User: The target is a DUF433 domain-containing protein from Bacteroidota.

Target sequence: MENPFLHIVSDPEILSGKPCIAGTRISVGLIMEWLGTGGTVETIAAKHPLLNAELVMEAIRYAARFAKNEIIIEVQTAA

Starting antibody Fv: VH: QVQLVQSGAEVKKPGASVKVSCKASGYTFTTSYIHWVRQAPGQGLEWIGYILPSAGWTYYNQKFKNRVTMTRDTSTSTAYMELSRLRSEDTAVYYCARLSIGKDSYGPFLGIWGQGTTLTVSS VL: DIQMTQSPSSLSASVGDRVTITCKASQSITDDLFNSLNWYQQKPGKAPKLLIYAVSNLQSGVPSRFSGSGSGTDFTLTISPVQAEDFATYYCQQTWTNPLTFGAGTKLELK

Predicted complex (target, then binder):
């Protein structure tokens, strides 16, 4: 299978290995935080010279893989 | 060791085009931006734009948008900048540089530079 | 576009002097995460060489006599004490937004 995340890189020397946009210190998590606090793909890409819309979208797809594949098991405790 | 080696000097007439090469070695070529910067004789540094080699994505300074094309060949780890419809004011040294980041700080920088390619445009 | 204004355009100094070069951005280029101001040294016939990144971080191999400071729109490069090999032109650069822009340069000449 091809790697769909060509520009998401983990380097142990950069942010303790957090997944980042390749060649940057901008983590996927930071991009999600910007989106969650009022940013858009377009405004984030326009503001940051190391990013473009395609890279922001790649970060979104990367984060979505975790949410899509995560199984949430609720354990009901007896009260 | 990280290195950028550029093609040799060029002499061109007005209206022609030039294509400068920048061969990278010592690092993963595809994931680091290559920027192009020029310097006219006796003048300061002028940013032209960049390419991300993995995807071929470019961003050009508006001043050059209709005359510059940046490309790459990932199999030879080489970036290219082509400038068309040359004028005498395009006479300059053209540099390629690799964008780098610090391990402990935000804010990228041009950490590795090629040796420069001199372009002379004269009639 | 962010304009970067350097001053002075040139200065003369003796070995052992303390010199300060300023760079002003037309809008803020720092925040709580990014410090988007770099300093480069260029000697005649050579490519620029990175001295300082992210306002104040010395690049590997750069002597501690070079230092950088500032925030917002106002930045300085300090060389103390100046050595004979420091004769060069110095450029600031912002990486806050596209297009990336450089100051016009400051030429340091030895007396």
């Amino acid at each position: 299978m091809e790697n769909p995340f060509l520009h998401i890189v983990s380097d142990p020397e950069i942010l303790s290995g957090k997944p980042c946009i390749a060649g940057t210190r901008i983590s996927v998590g930071l991009i999600m935080e910007w989106l969650g606090t009022g940013g858009t793909v377009e405004t984030i890409a326009a503001k940051h010279p190391l990013l473009n819309a395609e890279l922001v979208m790649e970060a979104i797809r990367y984060a979505a893989r975790f949410a899509k594949n995560e199984i949430i098991i609720e354990v009901q405790t007896a009260a | 060791q990280v290195q950028l080696v550029q093609s040799g000097a060029e002499v061109k007439k007005p209206g022609a085009s030039v294509k400068v090469s920048c061969k990278a070695s010592g690092y993963t070529f595809t994931t680091s931006y290559i920027h192009w910067v020029r310097q006219a004789p006796g003048q300061g540094l002028e940013w032209i734009g960049y390419i991300l080699p993995s995807a071929g994505w470019t961003y050009y300074n508006q001043k050059f948008k209709n005359r510059v094309t940046m490309t790459r060949d990932t199999s030879t780890s080489t970036a290219y900048m082509e400038l068309s419809r040359l004028r005498s004011e395009d006479t300059a040294v053209y540099y390629c540089a690799r964008l780098s980041i610090g391990k402990d700080s935000y804010g990228p920088f041009l950490g590795i530079w090629g040796q420069g390619t001199t372009l002379t445009v004269s009639s | 576009d962010i304009q970067m204004t350097q001053s002075p355009s040139s200065l003369s100094a003796s070995v052992g002097d303390r010199v300060t070069i300023t760079c002003k951005a037309s809008q803020s280029i720092t925040d709580d995460l990014f410090n988007s101001l770099n300093w480069y040294q260029q000697k005649p016939g050579k490519a620029p060489k990175l001295l300082i990144y992210a306002v104040s971080n010395l690049q590997s191999g750069v002597p501690s006599r070079f230092s950088g400071s500032g925030s917002g729109t106002d930045f300085t490069l300090t060389i103390s004490p100046v050595q004979a090999e420091d004769f060069a032109t110095y450029y600031c650069q912002q990486t806050w937004t596209n297009p990336l822009t450089f100051g016009a340069g400051t030429k340091l000449e030895l007396k």

Advisor: All structures and binding effects here are computed rather than measured, and may be mistaken.

User: With each chain numbered sequentially, rate VH T31Q/I101V plus VL W96L as a change to binding.

Advisor: Harmful, the predictions suggest. Originally, VH Thr31 rests on target Ala22, VH Ile101 lies against target Ile14 and Gly23 to Arg25, and VL Trp96 grazes target Lys47 and Pro49. The candidate has no reliable pose, so the cause is unclear. The start remains the working design.

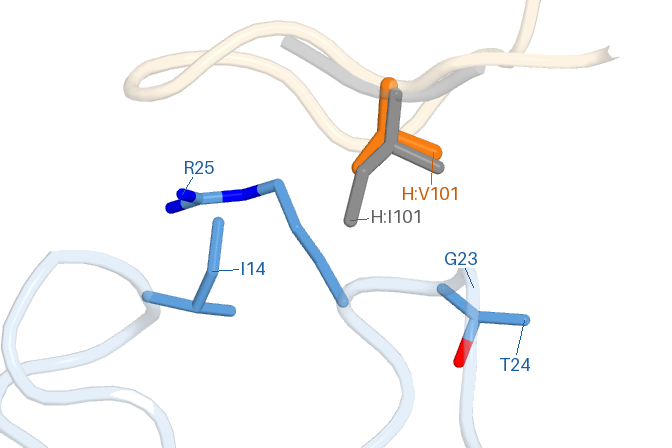
VH I101V, with the old side chain gray, the new one orange, and target Ile14, Gly23, Thr24 and Arg25 blue. Dashes in these pictures mark polar contacts in a single prediction; the text follows the consensus of the predictions, so the two can differ.

User: Is VH S105G likely to hurt the interaction?

Advisor: Yes, it is predicted to hurt badly. The serine only brushes target Arg25, yet with glycine no dependable pose emerges. Extra backbone flexibility may unsettle CDR-H3.

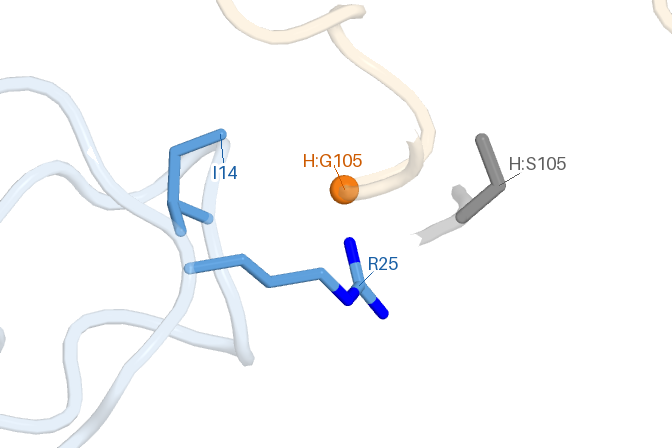
VH S105G laid onto the earlier pose, near target Ile14 and Arg25.

User: Say whether VH T31V/Y106L plus VL T30S raises binding.

Advisor: It doesn't; predicted binding falls sharply. VH Thr31 meets target Ala22 and VH Tyr106 lies against target Arg25, while VL Thr30 has no lasting contact. Losing an aromatic ring beside arginine could matter, but the new pose is uncertain and no substitution is isolated.

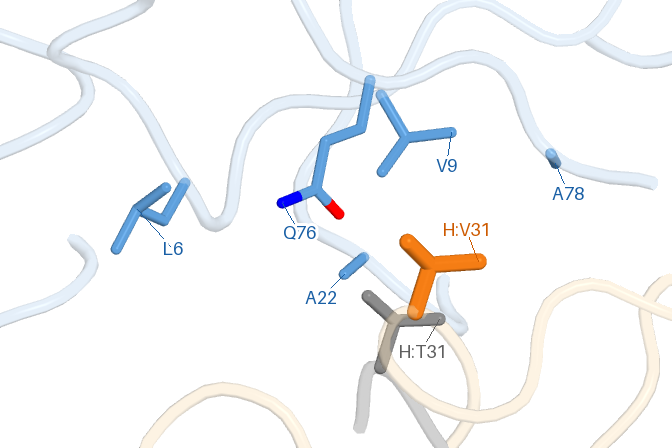
VH T31V with target Leu6, Val9 and Ala22.

User: Rate VH W57Y plus VL T97N/N98L.

Advisor: Very harmful, by prediction. VH Trp57 spans target His7, Asn52, Glu54 and Leu55, a patch tyrosine may be too small to cover. VL Asn98 sits against target Pro49, which VL Thr97 skims. The candidate cannot be placed reliably, and any of these changes could be responsible.

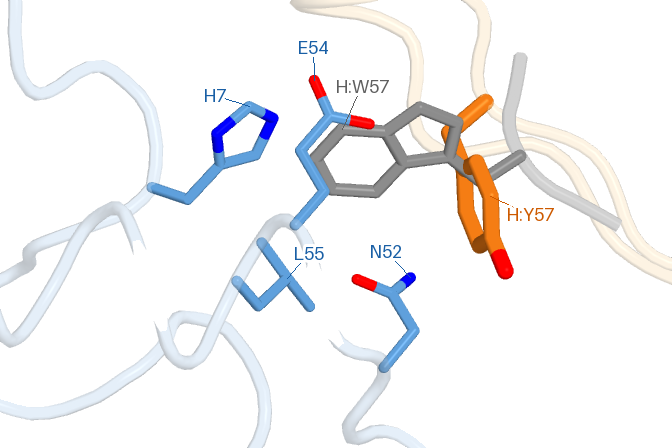
VH W57Y with target His7, Asn52, Glu54 and Leu55.

User: Is VL T95L likely to hurt?

Advisor: Yes, a large loss is expected. This CDR-L3 threonine hardly reaches target Pro49, and leucine yields no trustworthy pose. The contacts don't explain it, though added bulk might distort the loop.

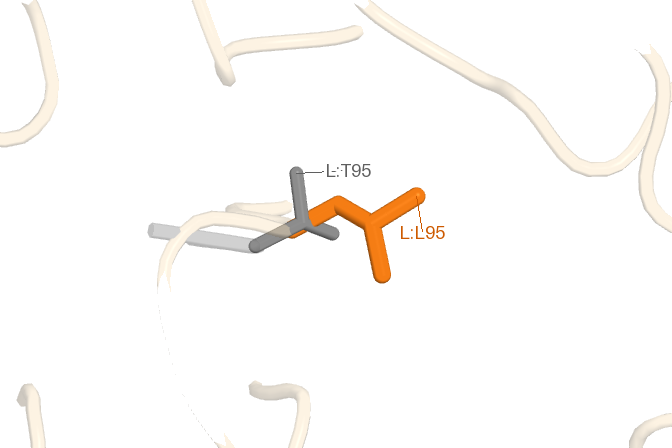
VL T95L, with no target residue near enough to draw.

User: Say whether VL L100F raises binding.

Advisor: It does in the predictions, and this becomes the working design. Both side chains press on target Pro49 from CDR-L3, but an aromatic face probably suits the proline ring better. Elsewhere, VL Phe34 loses contact with target Trp34.

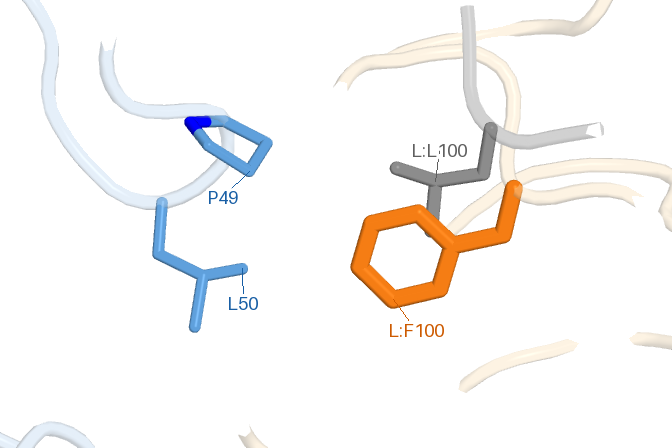
VL L100F with target Pro49 and Leu50.

User: Rate VH D104S plus VL N98Y.

Advisor: Most likely harmful to modelled binding, so it is dropped. Locally little changes: VH residue 104 still grazes target Arg25, and VL residue 98 still touches target Pro49 and hydrogen-bonds to its backbone. The cost may be indirect, since VH Tyr50 loses its bond to that backbone and VH Ile101 leaves target Ile14.

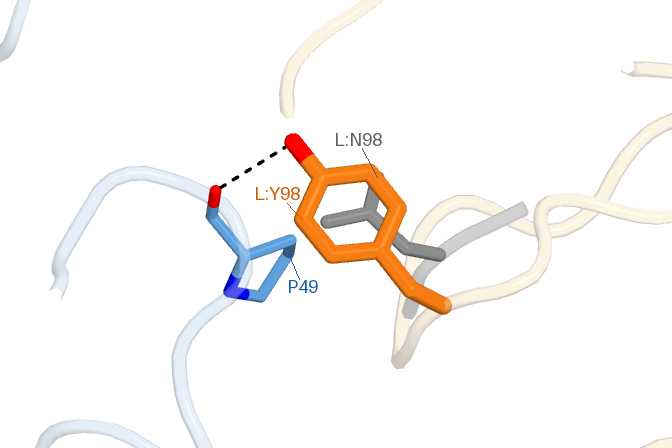
VL N98Y with target Pro49.

User: Is VH S32Q/Y33D/G107S likely to hurt?

Advisor: No, it is predicted to help, and all three substitutions carry forward. The contacts don't explain why. None of the new residues steadily engages the target, and VH Tyr33's packing and hydrogen bond with target Leu50 disappear. VH Thr31, Tyr50 and Leu99 also lose contacts, although VL Phe34 regains target Trp34.

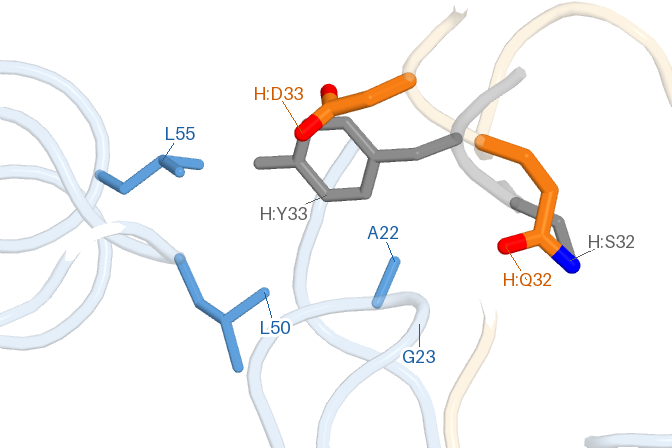
VH S32Q/Y33D with target Ala22, Gly23, Leu50 and Leu55.

User: Say whether VH P108Y plus VL F34A raises binding.

Advisor: It doesn't; it lowers computed binding. Beforehand, VH Pro108 rests on target Leu50, and VL Phe34 on target Trp34 and His48. The candidate docks differently: VH Tyr108 hydrogen-bonds to the backbone of target Pro4 and meets target Leu6, while VL Ala34 holds nothing steadily. The new contacts apparently fail to compensate, and neither substitution is kept.

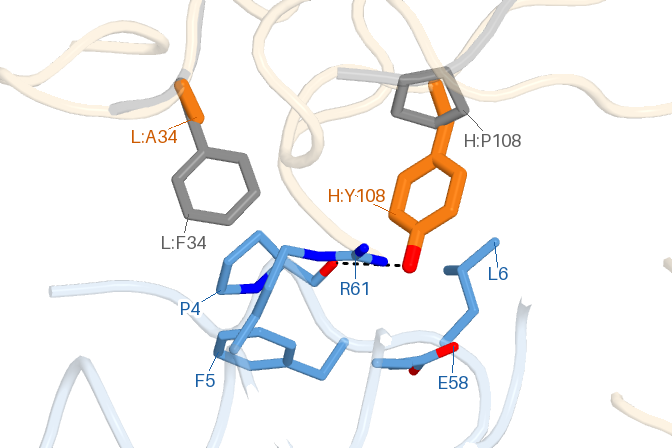
VH P108Y and VL F34A, with the old binder laid onto the new pose, near target Pro4, Phe5 and Leu6.

User: Rate VH Y106T.

Advisor: Strongly harmful, the predictions say. Tyrosine lies along target Arg25, whereas threonine leaves no credible pose. Since the candidate carrying leucine here also fares badly, this arginine seems to prefer a broad aromatic partner.

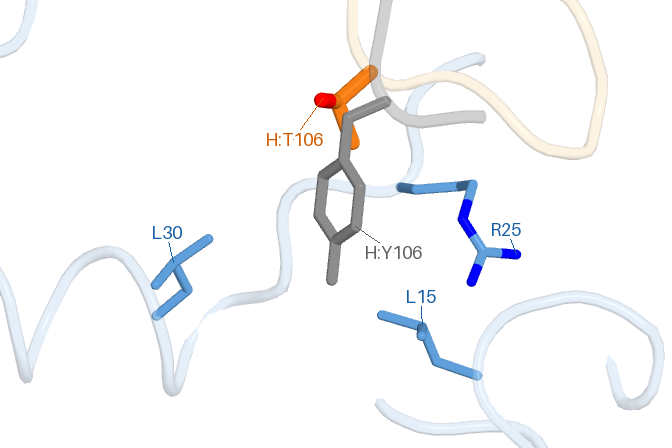
VH Y106T with target Leu15, Arg25 and Leu30.

User: Is VH D33Y/A55R likely to hurt?

Advisor: No, it is expected to help, and both join the working design. The restored VH Tyr33 hydrogen-bonds to the backbone of target Leu50. VH Arg55 forms a salt bridge with target Glu2, where alanine merely brushed target His7. VH Thr31, Ser54 and Leu99 also gain packing. Either substitution, or both, could account for the gain.

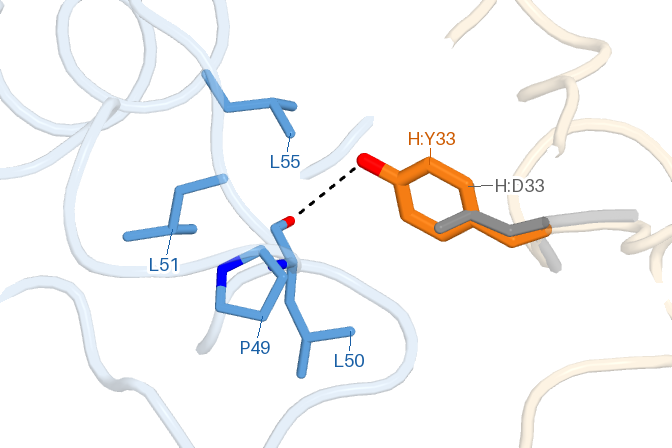
VH D33Y with target Pro49, Leu50, Leu51 and Leu55.

User: Say whether VH T30V raises binding.

Advisor: It doesn't; predicted binding is about flat. Neither residue keeps contact with the target from this CDR-H1 position, so swapping a hydroxyl for a methyl plausibly matters little. Threonine stays.

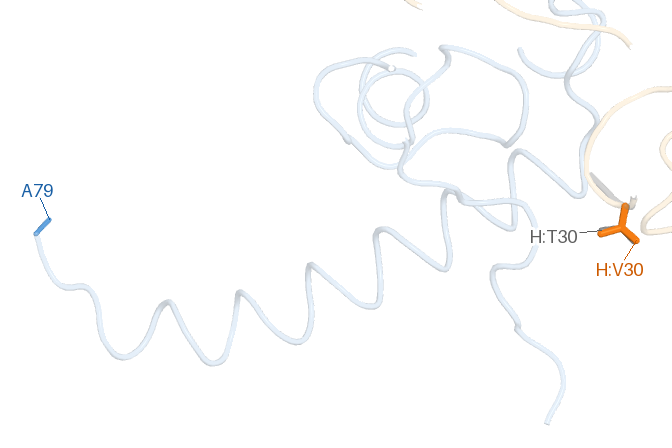
VH T30V with target Ala79.

User: Rate VH W57T/K103Y.

Advisor: Severely harmful to predicted binding, with no convincing pose. VH Trp57 covers target His7, Asn52, Glu54 and Leu55. VH Lys103 forms a salt bridge with target Glu13, touches target Ile14 and bonds through its backbone to target Arg25. Losing the large ring, the positive charge or both could explain it.

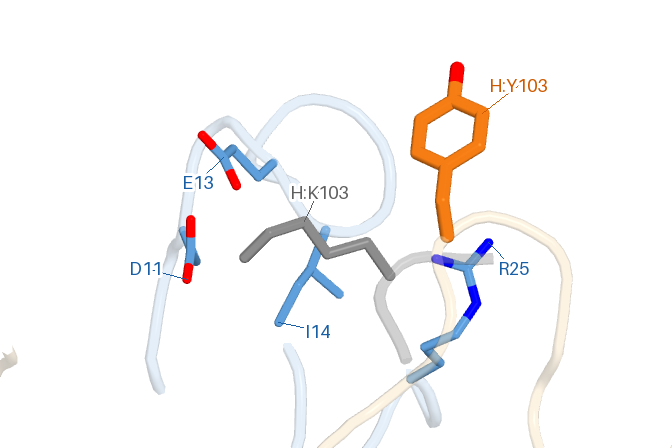
VH K103Y with target Asp11, Glu13, Ile14 and Arg25.

User: Is VH Q32Y/S54G/R55A likely to hurt?

Advisor: Yes, it is predicted to hurt, so the working design stands. VH Gly54 gives up serine's hydrogen bond to target His7, and VH Ala55 trades the salt bridge with target Glu2 for a backbone bond to that histidine. VH Tyr32 lacks glutamine's faint touch on target Gly23, and VH Lys103 leaves target Ile14. New contacts from VH Thr31 and Tyr50 seem insufficient to compensate.

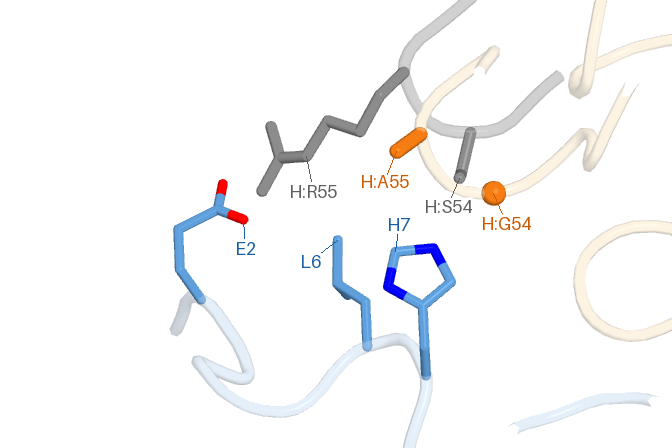
VH S54G/R55A with target Glu2, Leu6 and His7.

User: Say whether VH S54G alone raises binding.

Advisor: It does, as modelled, and it is kept. The hydrogen bond to target His7 goes, as does some packing by VH Trp57 and Ile101. However, VH Thr31 gains target Val9 and a backbone-to-backbone bond with target Gly23, while VH Tyr50 settles on target Leu50. Glycine may let the loops seat better. The previous candidate's loss therefore probably involves VH Q32Y, R55A or both.

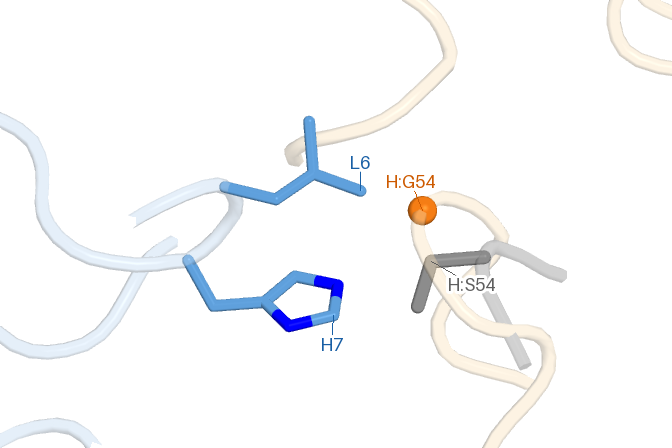
VH S54G with target Leu6 and His7.

User: Which design ranks best overall?

Advisor: The one carrying VH S32Q/S54G/A55R/G107S and VL L100F, which has a confidently modelled interface and is predicted to bind far better than the start.

Its sequence: VH: QVQLVQSGAEVKKPGASVKVSCKASGYTFTTQYIHWVRQAPGQGLEWIGYILPGRGWTYYNQKFKNRVTMTRDTSTSTAYMELSRLRSEDTAVYYCARLSIGKDSYSPFLGIWGQGTTLTVSS VL: DIQMTQSPSSLSASVGDRVTITCKASQSITDDLFNSLNWYQQKPGKAPKLLIYAVSNLQSGVPSRFSGSGSGTDFTLTISPVQAEDFATYYCQQTWTNPFTFGAGTKLELK

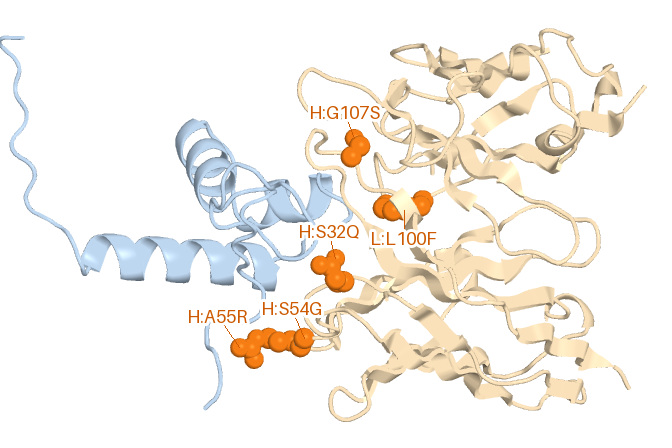
The final complex, with the target pale blue, the binder pale orange and side chains that differ from the start as orange spheres.

User: What does this target want from a binder?

Advisor: The predictions favor aromatic and nonpolar side chains around the target's Pro49 and Leu50 loop: VH Tyr33, Tyr50, Leu99 and Pro108, and VL Phe100, with VL Phe34 on neighboring target His48. Both tyrosines and VL Asn98 hydrogen-bond to that loop's backbone, although one candidate improves without VH Tyr33.

Elsewhere they favor an aromatic ring at VH 106 against target Arg25, and glycine at VH 54, which accompanies closer engagement of VH Thr31. Combined substitutions suggest, less firmly, keeping VH Trp57 over target Asn52, Glu54 and Leu55, and a positive VH Lys103 beside target Glu13. The same holds for VH Arg55, which in the final model contacts target Leu6 and His7 rather than Glu2.

They argue against shrinking the contacting aromatics at VH 57 and 106, placing glycine at VH 105 or putting leucine at VL 95. Those last two positions scarcely touch the target, yet both substitutions carry a large predicted cost.